# Fitting a nanobody to the glutamate mutase sigma subunit

An aspartate sits in a loop of this target, side by side with a second one, forming an acidic spot among helices and short strands. The protein is the sigma subunit of glutamate mutase from Alphaproteobacteria, and the binder is a nanobody.

Target sequence: MVDNAALPRATGAAINKTLITGVIGSDTHIVGNRILSIALENAGFKVIALGALTPAADFIKAAIETAADAILVSSLYGLGELDCRGFREQCIEAGLDDILLYVGGNLVVGKRSWEETERTFLGMGFDRAFPPGTRTDAVIDALNCDFTTRSALVSST

Starting nanobody: QVQLQESGGGLVQAGGSLRLSCAASGTILRGLVMGWYRQAPGKQREWVAGILSKGSAGYADFVKGRFTISRDNAKNTVFLQMNSLKPEDTAVYYCNRVGPGYDGGGFPWGKGTQVTVSS

Computed backbone of the complex, before any changes:
């Protein structure tokens, strides 16, 4: 009986959390992002799904307008490093200093290892990078963990 | 390419104070949750303190009331003010970003700075 369905989709960690999803840049691959958005809604998050062909500025505009708690970027065409460059800086410029930023999809280019790829995106200021094939429940678990960690830091002040 | 450089450690008598600094290159620390970790010989590295970009901070129980984490985003630097030091605080201290479950492995670890507290 480890019944994660009895764990609160409406916990204080997940409840009232707004997420922005989308596929960055010129990428038209949308199906995985739609599946992710539906899974996030079923987990109890409010999801603002921007769809494909989304420039970085549109993610940020949506996050400001909705007071979003996280931005989840998909990059499925292999241009993720280029398209995501400067994303955290734009968030900071817009006053979204502590917003959670995730990136996932086909992020690996050439002969790079996953470890090198992950460090590249973390170095750009993403909080997590996910390899291809990451299950939606793993992304949900990550969000709950990160919201919990951040809530604990706020409470300890 | 991210590099973290810790400094400010040293030898101090019990009850004394030290201020540690962490300077970063290859990234901008503003917008990141940053923290301090420590590792004593033969022990695993453990989380000590963390700080959000806007200044909210949390501490491990064994340092509450004695240590203060702070940041200067303009200088790309994080600090740990360590007061009322005890011999148990003897360790190499490291900074890193705070990740899931307080895991600090998101950036390559620096060399750390040795803190030694004599009785």
């Amino acid at each position: 009986m480890v019944d994660n369905a009895a764990l609160p989709r409406a916990t204080g960690a997940a409840i009232n959390k707004t997420l922005i999803t989308g596929v960055i840049g010129s990428d038209t691959h949308i199906v995985g992002n739609r599946i992710l958005s539906i899974a996030l809604e079923n987990a109890g998050f409010k999801v603002i799904a921007l769809g494909a062909l989304t420039p970085a500025a549109d993610f940020i505009k949506a996050a400001i307008e909705t007071a979003a708690d996280a931005i989840l970027v998909s990059s499925l065409y292999g241009l993720g490093e280029l398209d995501c460059r400067g994303f955290r800086e734009q968030c900071i410029e817009a006053g979204l200093d502590d917003i959670l930023l995730y990136v996932g999809g086909n992020l690996v280019v050439g002969k790079r290892s996953w470890e090198e790829t992950e460090r590249t995106f973390l170095g750009m200021g993403f909080d997590r990078a996910f390899p291809p094939g990451t299950r939606t429940d793993a992304v949900i678990d990550a969000l709950n963990c990160d919201f919990t960690t951040r809530s604990a830091l706020v409470s300890s002040t | 390419q991210v590099q973290l450089q810790e400094s400010g450690g040293g030898l101090v008598q019990a009850g004394g104070s030290l201020r540690l600094s962490c300077a970063a290159s290859g990234t901008i620390l503003r917008g990141l949750v940053m923290g301090w970790y420590r590792q004593a010989p033969g022990k695993q590295r453990e989380w000590v303190a963390g700080i959000l970009s806007k200044g909210s901070a949390g501490y491990a129980d064994f340092v509450k009331g004695r240590f203060t984490i702070s940041r200067d985003n303009a200088k790309n630097t994080v600090f740990l003010q360590m007061n009322s030091l005890k011999p148990e605080d003897t360790a190499v201290y490291y900074c890193n970003r705070v990740g899931p479950g307080y895991d600090g492995g998101g950036f390559p670890w620096g060399k750390g700075t040795q803190v030694t507290v004599s009785s």

Numbering is sequential along each chain, with no antibody scheme applied. All structures and binding changes here are computed, not measured. Each mutant is built on the best design so far, called the reference, and compared with it. Swaps are always in the binder.

## 1. S53→F

In CDR2, S53 hydrogen-bonds through its backbone to the target's D98. The S53→F mutant shows poorer predicted binding. The phenylalanine keeps that bond and leans on the target's D97, but binder K54 loses its contact there. The ring may crowd this polar spot.

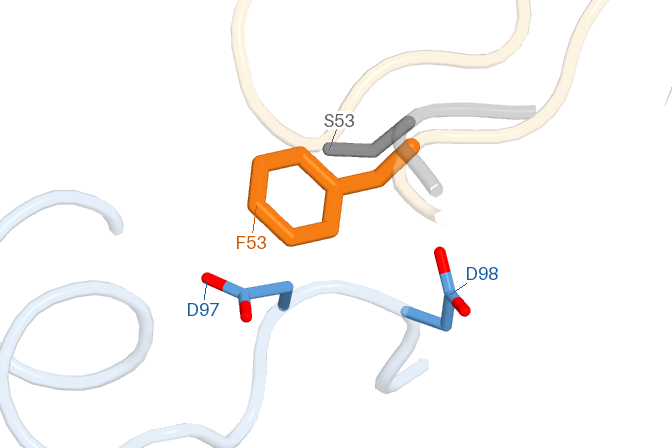
S53→F beside target D97 and D98, with the old side chain gray, the new one orange and target residues blue. Here and below, any dashes link polar atoms that lie close in one sampled model; the text goes by what most predictions agree on, which may be fewer bonds.

## 2. P100→E + P108→H

Both prolines belong to CDR3: P100 rests against the target's R128 and C145, and P108 against its R119. Consider replacing them together: modelled binding suffers badly. No reliable complex emerges. The prolines may hold the loop in shape, though neither swap is tested alone.

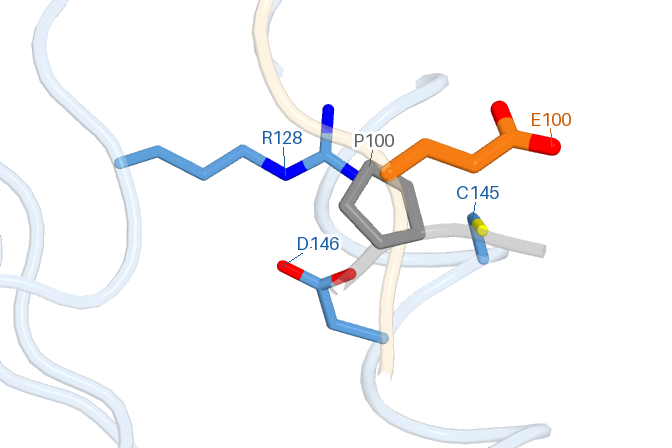
P100→E with target R128, C145 and D146.

## 3. G50→L + A57→K

In CDR2, G50 grazes the target's L153, while A57 forms a backbone-to-backbone hydrogen bond with its T157. This mutant is likely a far looser binder than the reference. Its placement is uncertain, perhaps because one or both larger side chains lack room.

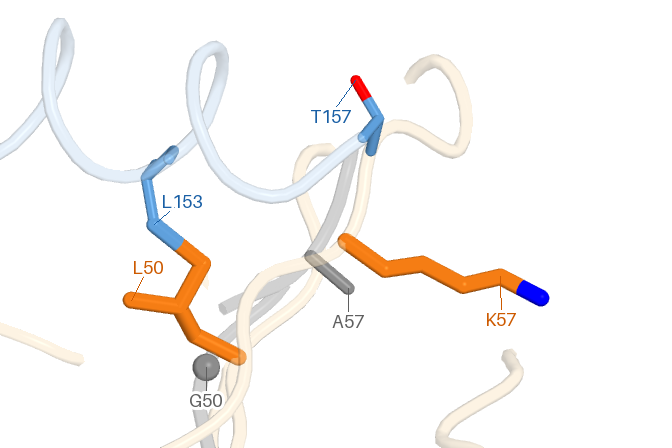
G50→L + A57→K with target L153 and T157.

## 4. I28→T

I28, in CDR1, lies against the target's helical E89. With threonine here, predicted binding deteriorates. T28 makes no lasting contact, probably being too short. Binder R30 also loses its salt bridge to the target's D97, although L52 gains contact with target D98.

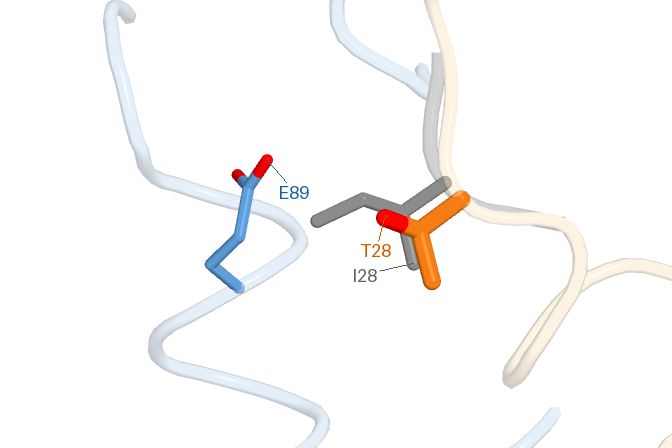
I28→T with target E89.

## 5. S56→P + G99→V

S56 in CDR2 skims the target's L153, V154 and T157, and G99 in CDR3 hardly reaches its T149. Engineered into the reference, these swaps tighten modelled binding, and both carry forward.

P56 now nestles against target V154, and V99 against target R128. Binder framework residues Y37, R45 and W47 engage the target's N-terminal V2, D3 and A6, while P100 lets go of target R128 and Y102 of target T149. The new nonpolar surface plausibly fills gaps, but the credit is shared.

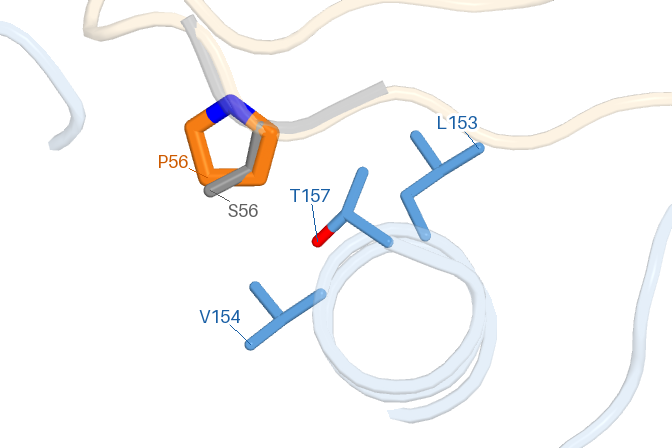
S56→P with target L153, V154 and T157.

## 6. L52→V + Y102→A

L52 in CDR2 contacts the target's R150 and L153. Y102 in CDR3 hydrogen-bonds to the target's E118 and lies against that residue, L122 and R128. Here is what the pair does: it sharply lowers predicted affinity. The model finds no convincing arrangement, perhaps because shortening both side chains removes too much support.

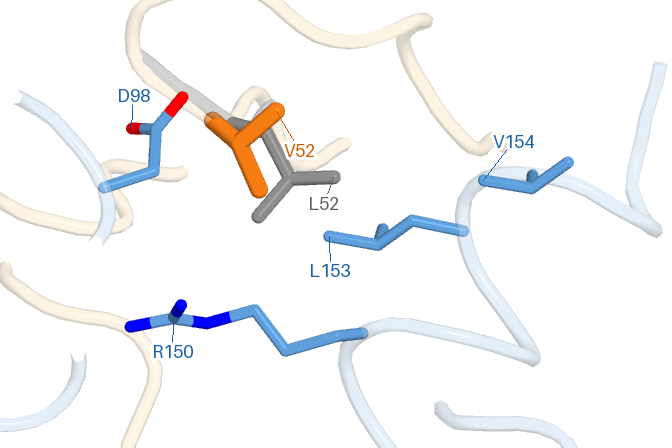
L52→V with target D98, R150, L153 and V154.

## 7. I28→K + L52→M

I28 still touches the target's E89, and L52 its R150 and L153. The double mutant shows better computed binding and becomes the reference.

K28 forms a salt bridge with E89. M52 keeps the leucine's partners and reaches target D98 too, while binder Y102 eases away from target E118. Complementary charge and flexible reach could each contribute, but their effects are not separated.

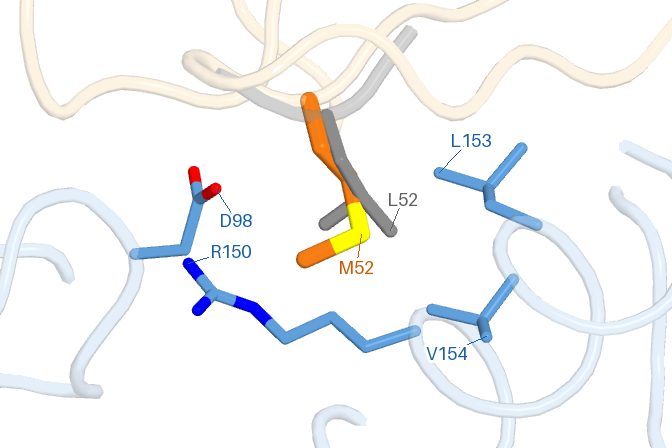
L52→M with target D98, R150, L153 and V154.

## 8. K54→S

K54, in CDR2, lies along the target's D97 and forms a salt bridge with it. It also hydrogen-bonds to the backbone of target G95 and, through its own backbone, to target D98. Take serine instead: it is predicted to help binding, and it stays.

S54 keeps the backbone bond and adds a side-chain hydrogen bond to D98, while binder S53 gains one to D97. Short hydroxyl side chains seem to fit these aspartates well enough to outweigh a lost salt bridge.

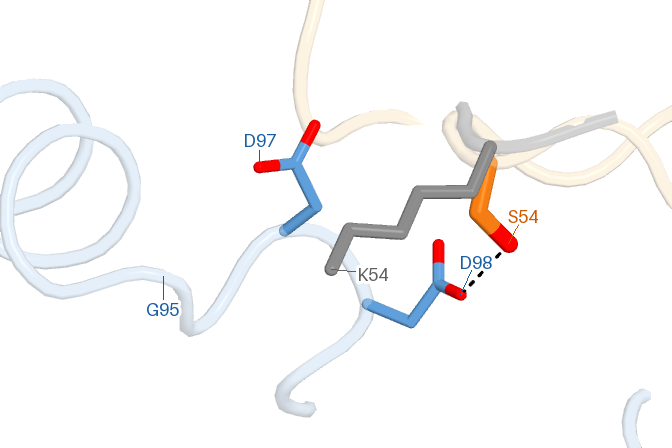
K54→S with target G95, D97 and D98.

## 9. G58→E + Y102→E

G58 in CDR2 brushes the target's L153 and S156, while Y102 hydrogen-bonds to target E118 and contacts it and R128. The expected result is much looser binding. No dependable complex is predicted. E58 may lack space, and E102 could repel E118.

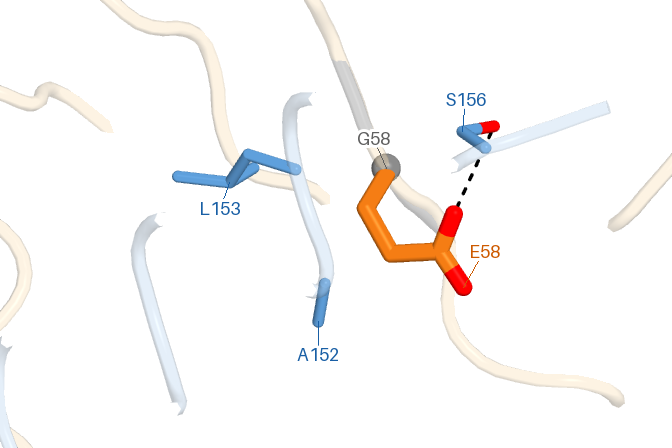
G58→E with target A152, L153 and S156.

## 10. S54→D + R97→H

S54 hydrogen-bonds to the target's D98. The binder's R97, in CDR3, forms a salt bridge with target D127 and bonds to the backbone of target F126. Modelled binding deteriorates steeply, leaving the placement unresolved. An aspartate at 54 would face like charges, and histidine lacks arginine's reach and dependable charge; either could be responsible.

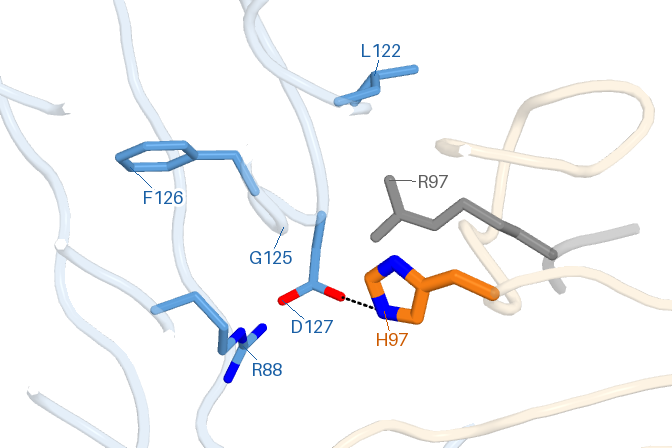
R97→H with target R88, L122, G125, F126 and D127.

## 11. S54→K + R97→W

Again S54 starts out bonded to the target's D98, and R97 to its F126 and D127. Introduced together, these swaps greatly loosen predicted binding, and no trustworthy complex results. Earlier references accommodated K54, so suspicion falls mainly on tryptophan, which cannot form a salt bridge.

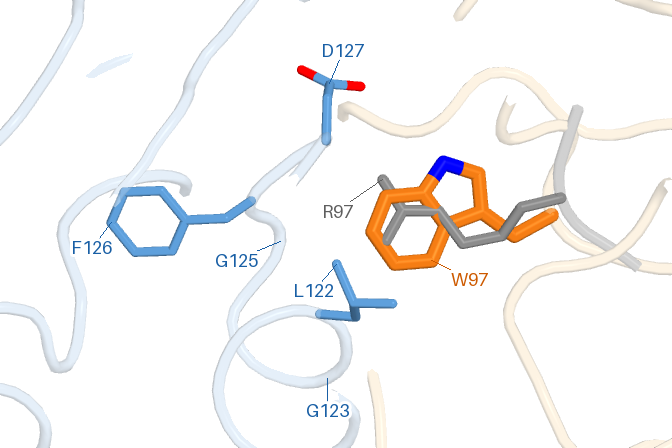
R97→W with target L122, G123, G125, F126 and D127.

## 12. G58→L

G58 makes only glancing contact with the target's L153 and S156. Here is what leucine alone does: it drastically lowers computed affinity. The model cannot place the binder with confidence. Glycine may be needed for close approach to the helix or for its backbone freedom.

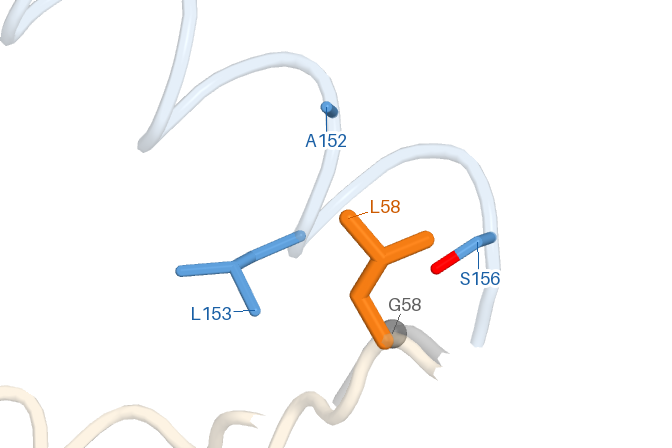
G58→L with target A152, L153 and S156.

## 13. S53→R + G104→N

S53 hydrogen-bonds to the target's D97 and, by its backbone, D98. G104 in CDR3 just skims target V2. This mutant shows poorer predicted binding.

R53 forms salt bridges with target D98 and D127 but comes close to the target's positive R88 and R150. N104 finds no stable partner. Some contacts appear elsewhere, but binder R30, L32 and V33 lose theirs with target D97, G125 and R150. Repulsion and crowding may outweigh the new bridges.

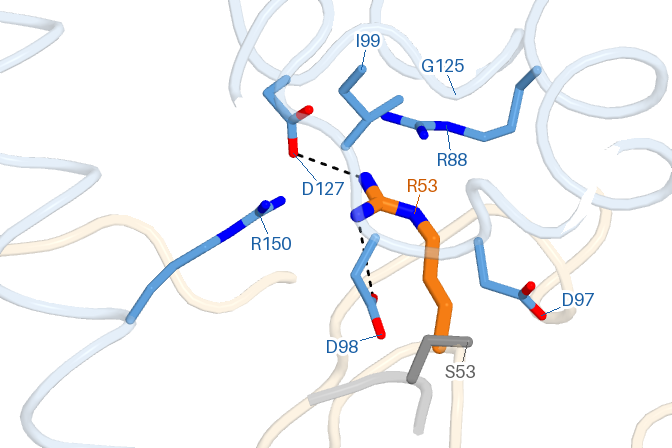
S53→R with target R88, D97, D98, D127 and R150.

## 14. Y102→K

Y102 hydrogen-bonds to the target's E118 and rests against it and R128. Consider lysine here: it leaves predicted binding about the same, and the reference keeps tyrosine. K102 forms a salt bridge with E118, which plausibly offsets the missing ring. Binder R45 loses its contact with target V2.

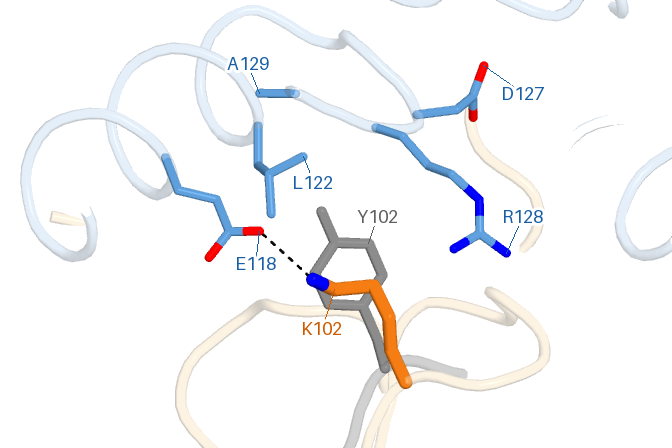
Y102→K with target E118, L122 and R128.

## 15. G31→W + G58→F

G31 in CDR1 lightly touches the target's R88, I92 and D97, and G58 its L153 and S156. The mutant is likely far looser than the reference.

The binder shifts. W31 meets target R88 and G123 through G125 and hydrogen-bonds to E89, while F58 contacts target L153. Binder R30 trades target D97 for E89, and S53 gains hydrogen bonds, but L32 and V33 lose their partners. The rings apparently make contacts at the expense of overall fit.

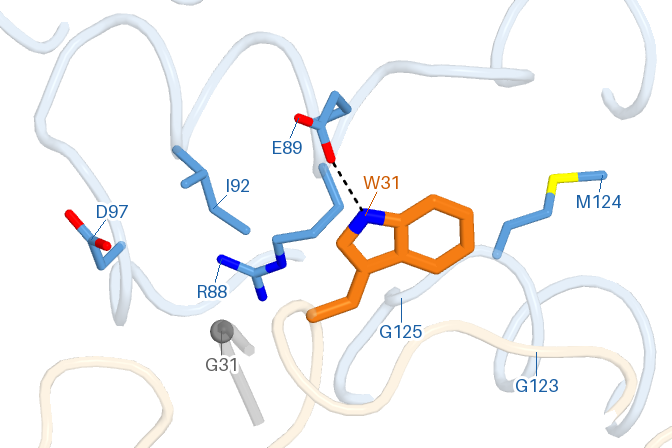
G31→W with target R88, E89, I92, D97 and G123 through G125.

## 16. T27→I + D103→Y

T27 in CDR1 sits against the target's G123 and hydrogen-bonds to its backbone. D103 in CDR3 touches target M1. Modelled binding declines relative to the reference. I27 keeps the contact but has no hydroxyl for the bond, Y103 finds no consistent partner, and binder S53 loses its bond to target D97. Any of these losses could matter.

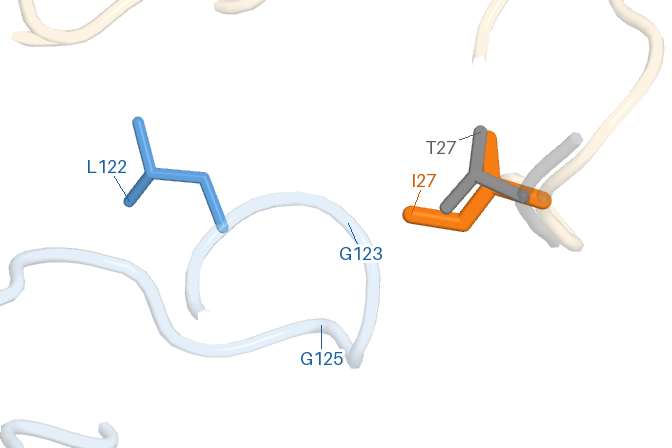
T27→I with target L122, G123 and G125.

## 17. Y102→S

Y102 again begins bonded to the target's E118 and lying against R128. Placed in the reference, serine loosens predicted binding. S102 holds no lasting contact, binder V33 loses target R150, and Y37 and R45 lose target V2. Since lysine is tolerated, reaching E118 seems to matter more than having a hydroxyl.

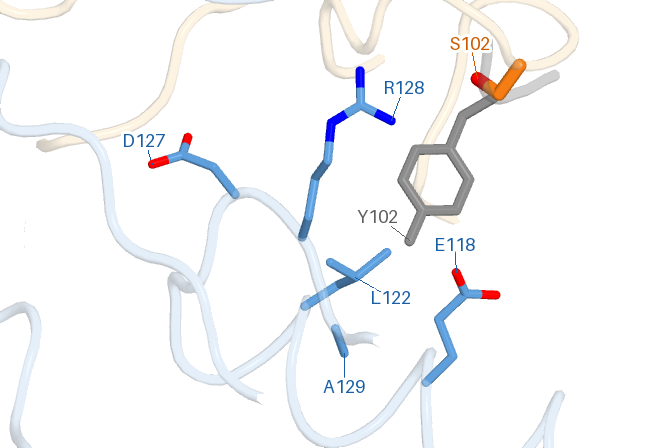
Y102→S with target E118, L122 and R128.

## The resulting design

Mutant 8 is the overall best, carrying I28→K + L52→M + K54→S + S56→P + G99→V. It is predicted to bind far better than the starting nanobody, with a confidently modelled interface.

Final sequence: QVQLQESGGGLVQAGGSLRLSCAASGTKLRGLVMGWYRQAPGKQREWVAGIMSSGPAGYADFVKGRFTISRDNAKNTVFLQMNSLKPEDTAVYYCNRVVPGYDGGGFPWGKGTQVTVSS

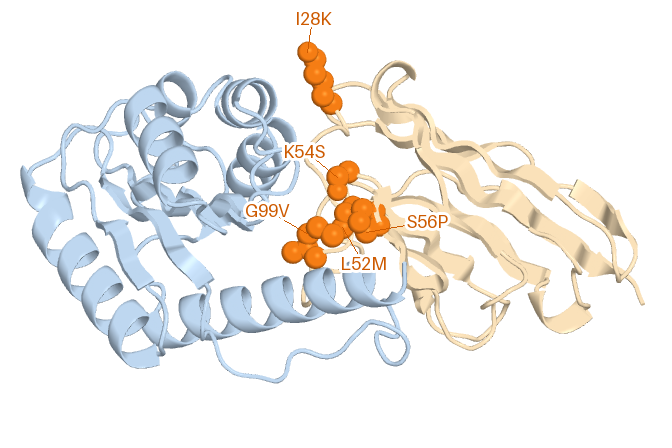
The final complex, with the target pale blue, the binder pale orange and side chains that differ from the start as orange spheres.

## What this target wants

At the target's D97 and D98, the predictions favor small hydroxyl side chains at binder positions 53 and 54, with R30 supplying a salt bridge. They also favor long positive side chains facing other acids: K28 at target E89 and R97 at target D127, although neither is tested in isolation. Position 102 appears to need enough reach to bond with target E118, as tyrosine or lysine.

Nonpolar contacts complete the preferred interface: binder M52 and P56 along the target's R150 to V154 stretch, and V99 and P100 near its R128 and C145. T27 bonds to the backbone of target G123, and the framework meets the target's N-terminus.

The predictions argue against replacing G58, adding bulk at 53, or putting short side chains at 28 or 102. Paired swaps also suggest caution with enlarging G31 or G50, removing the CDR3 prolines, or setting acids opposite the target's acids.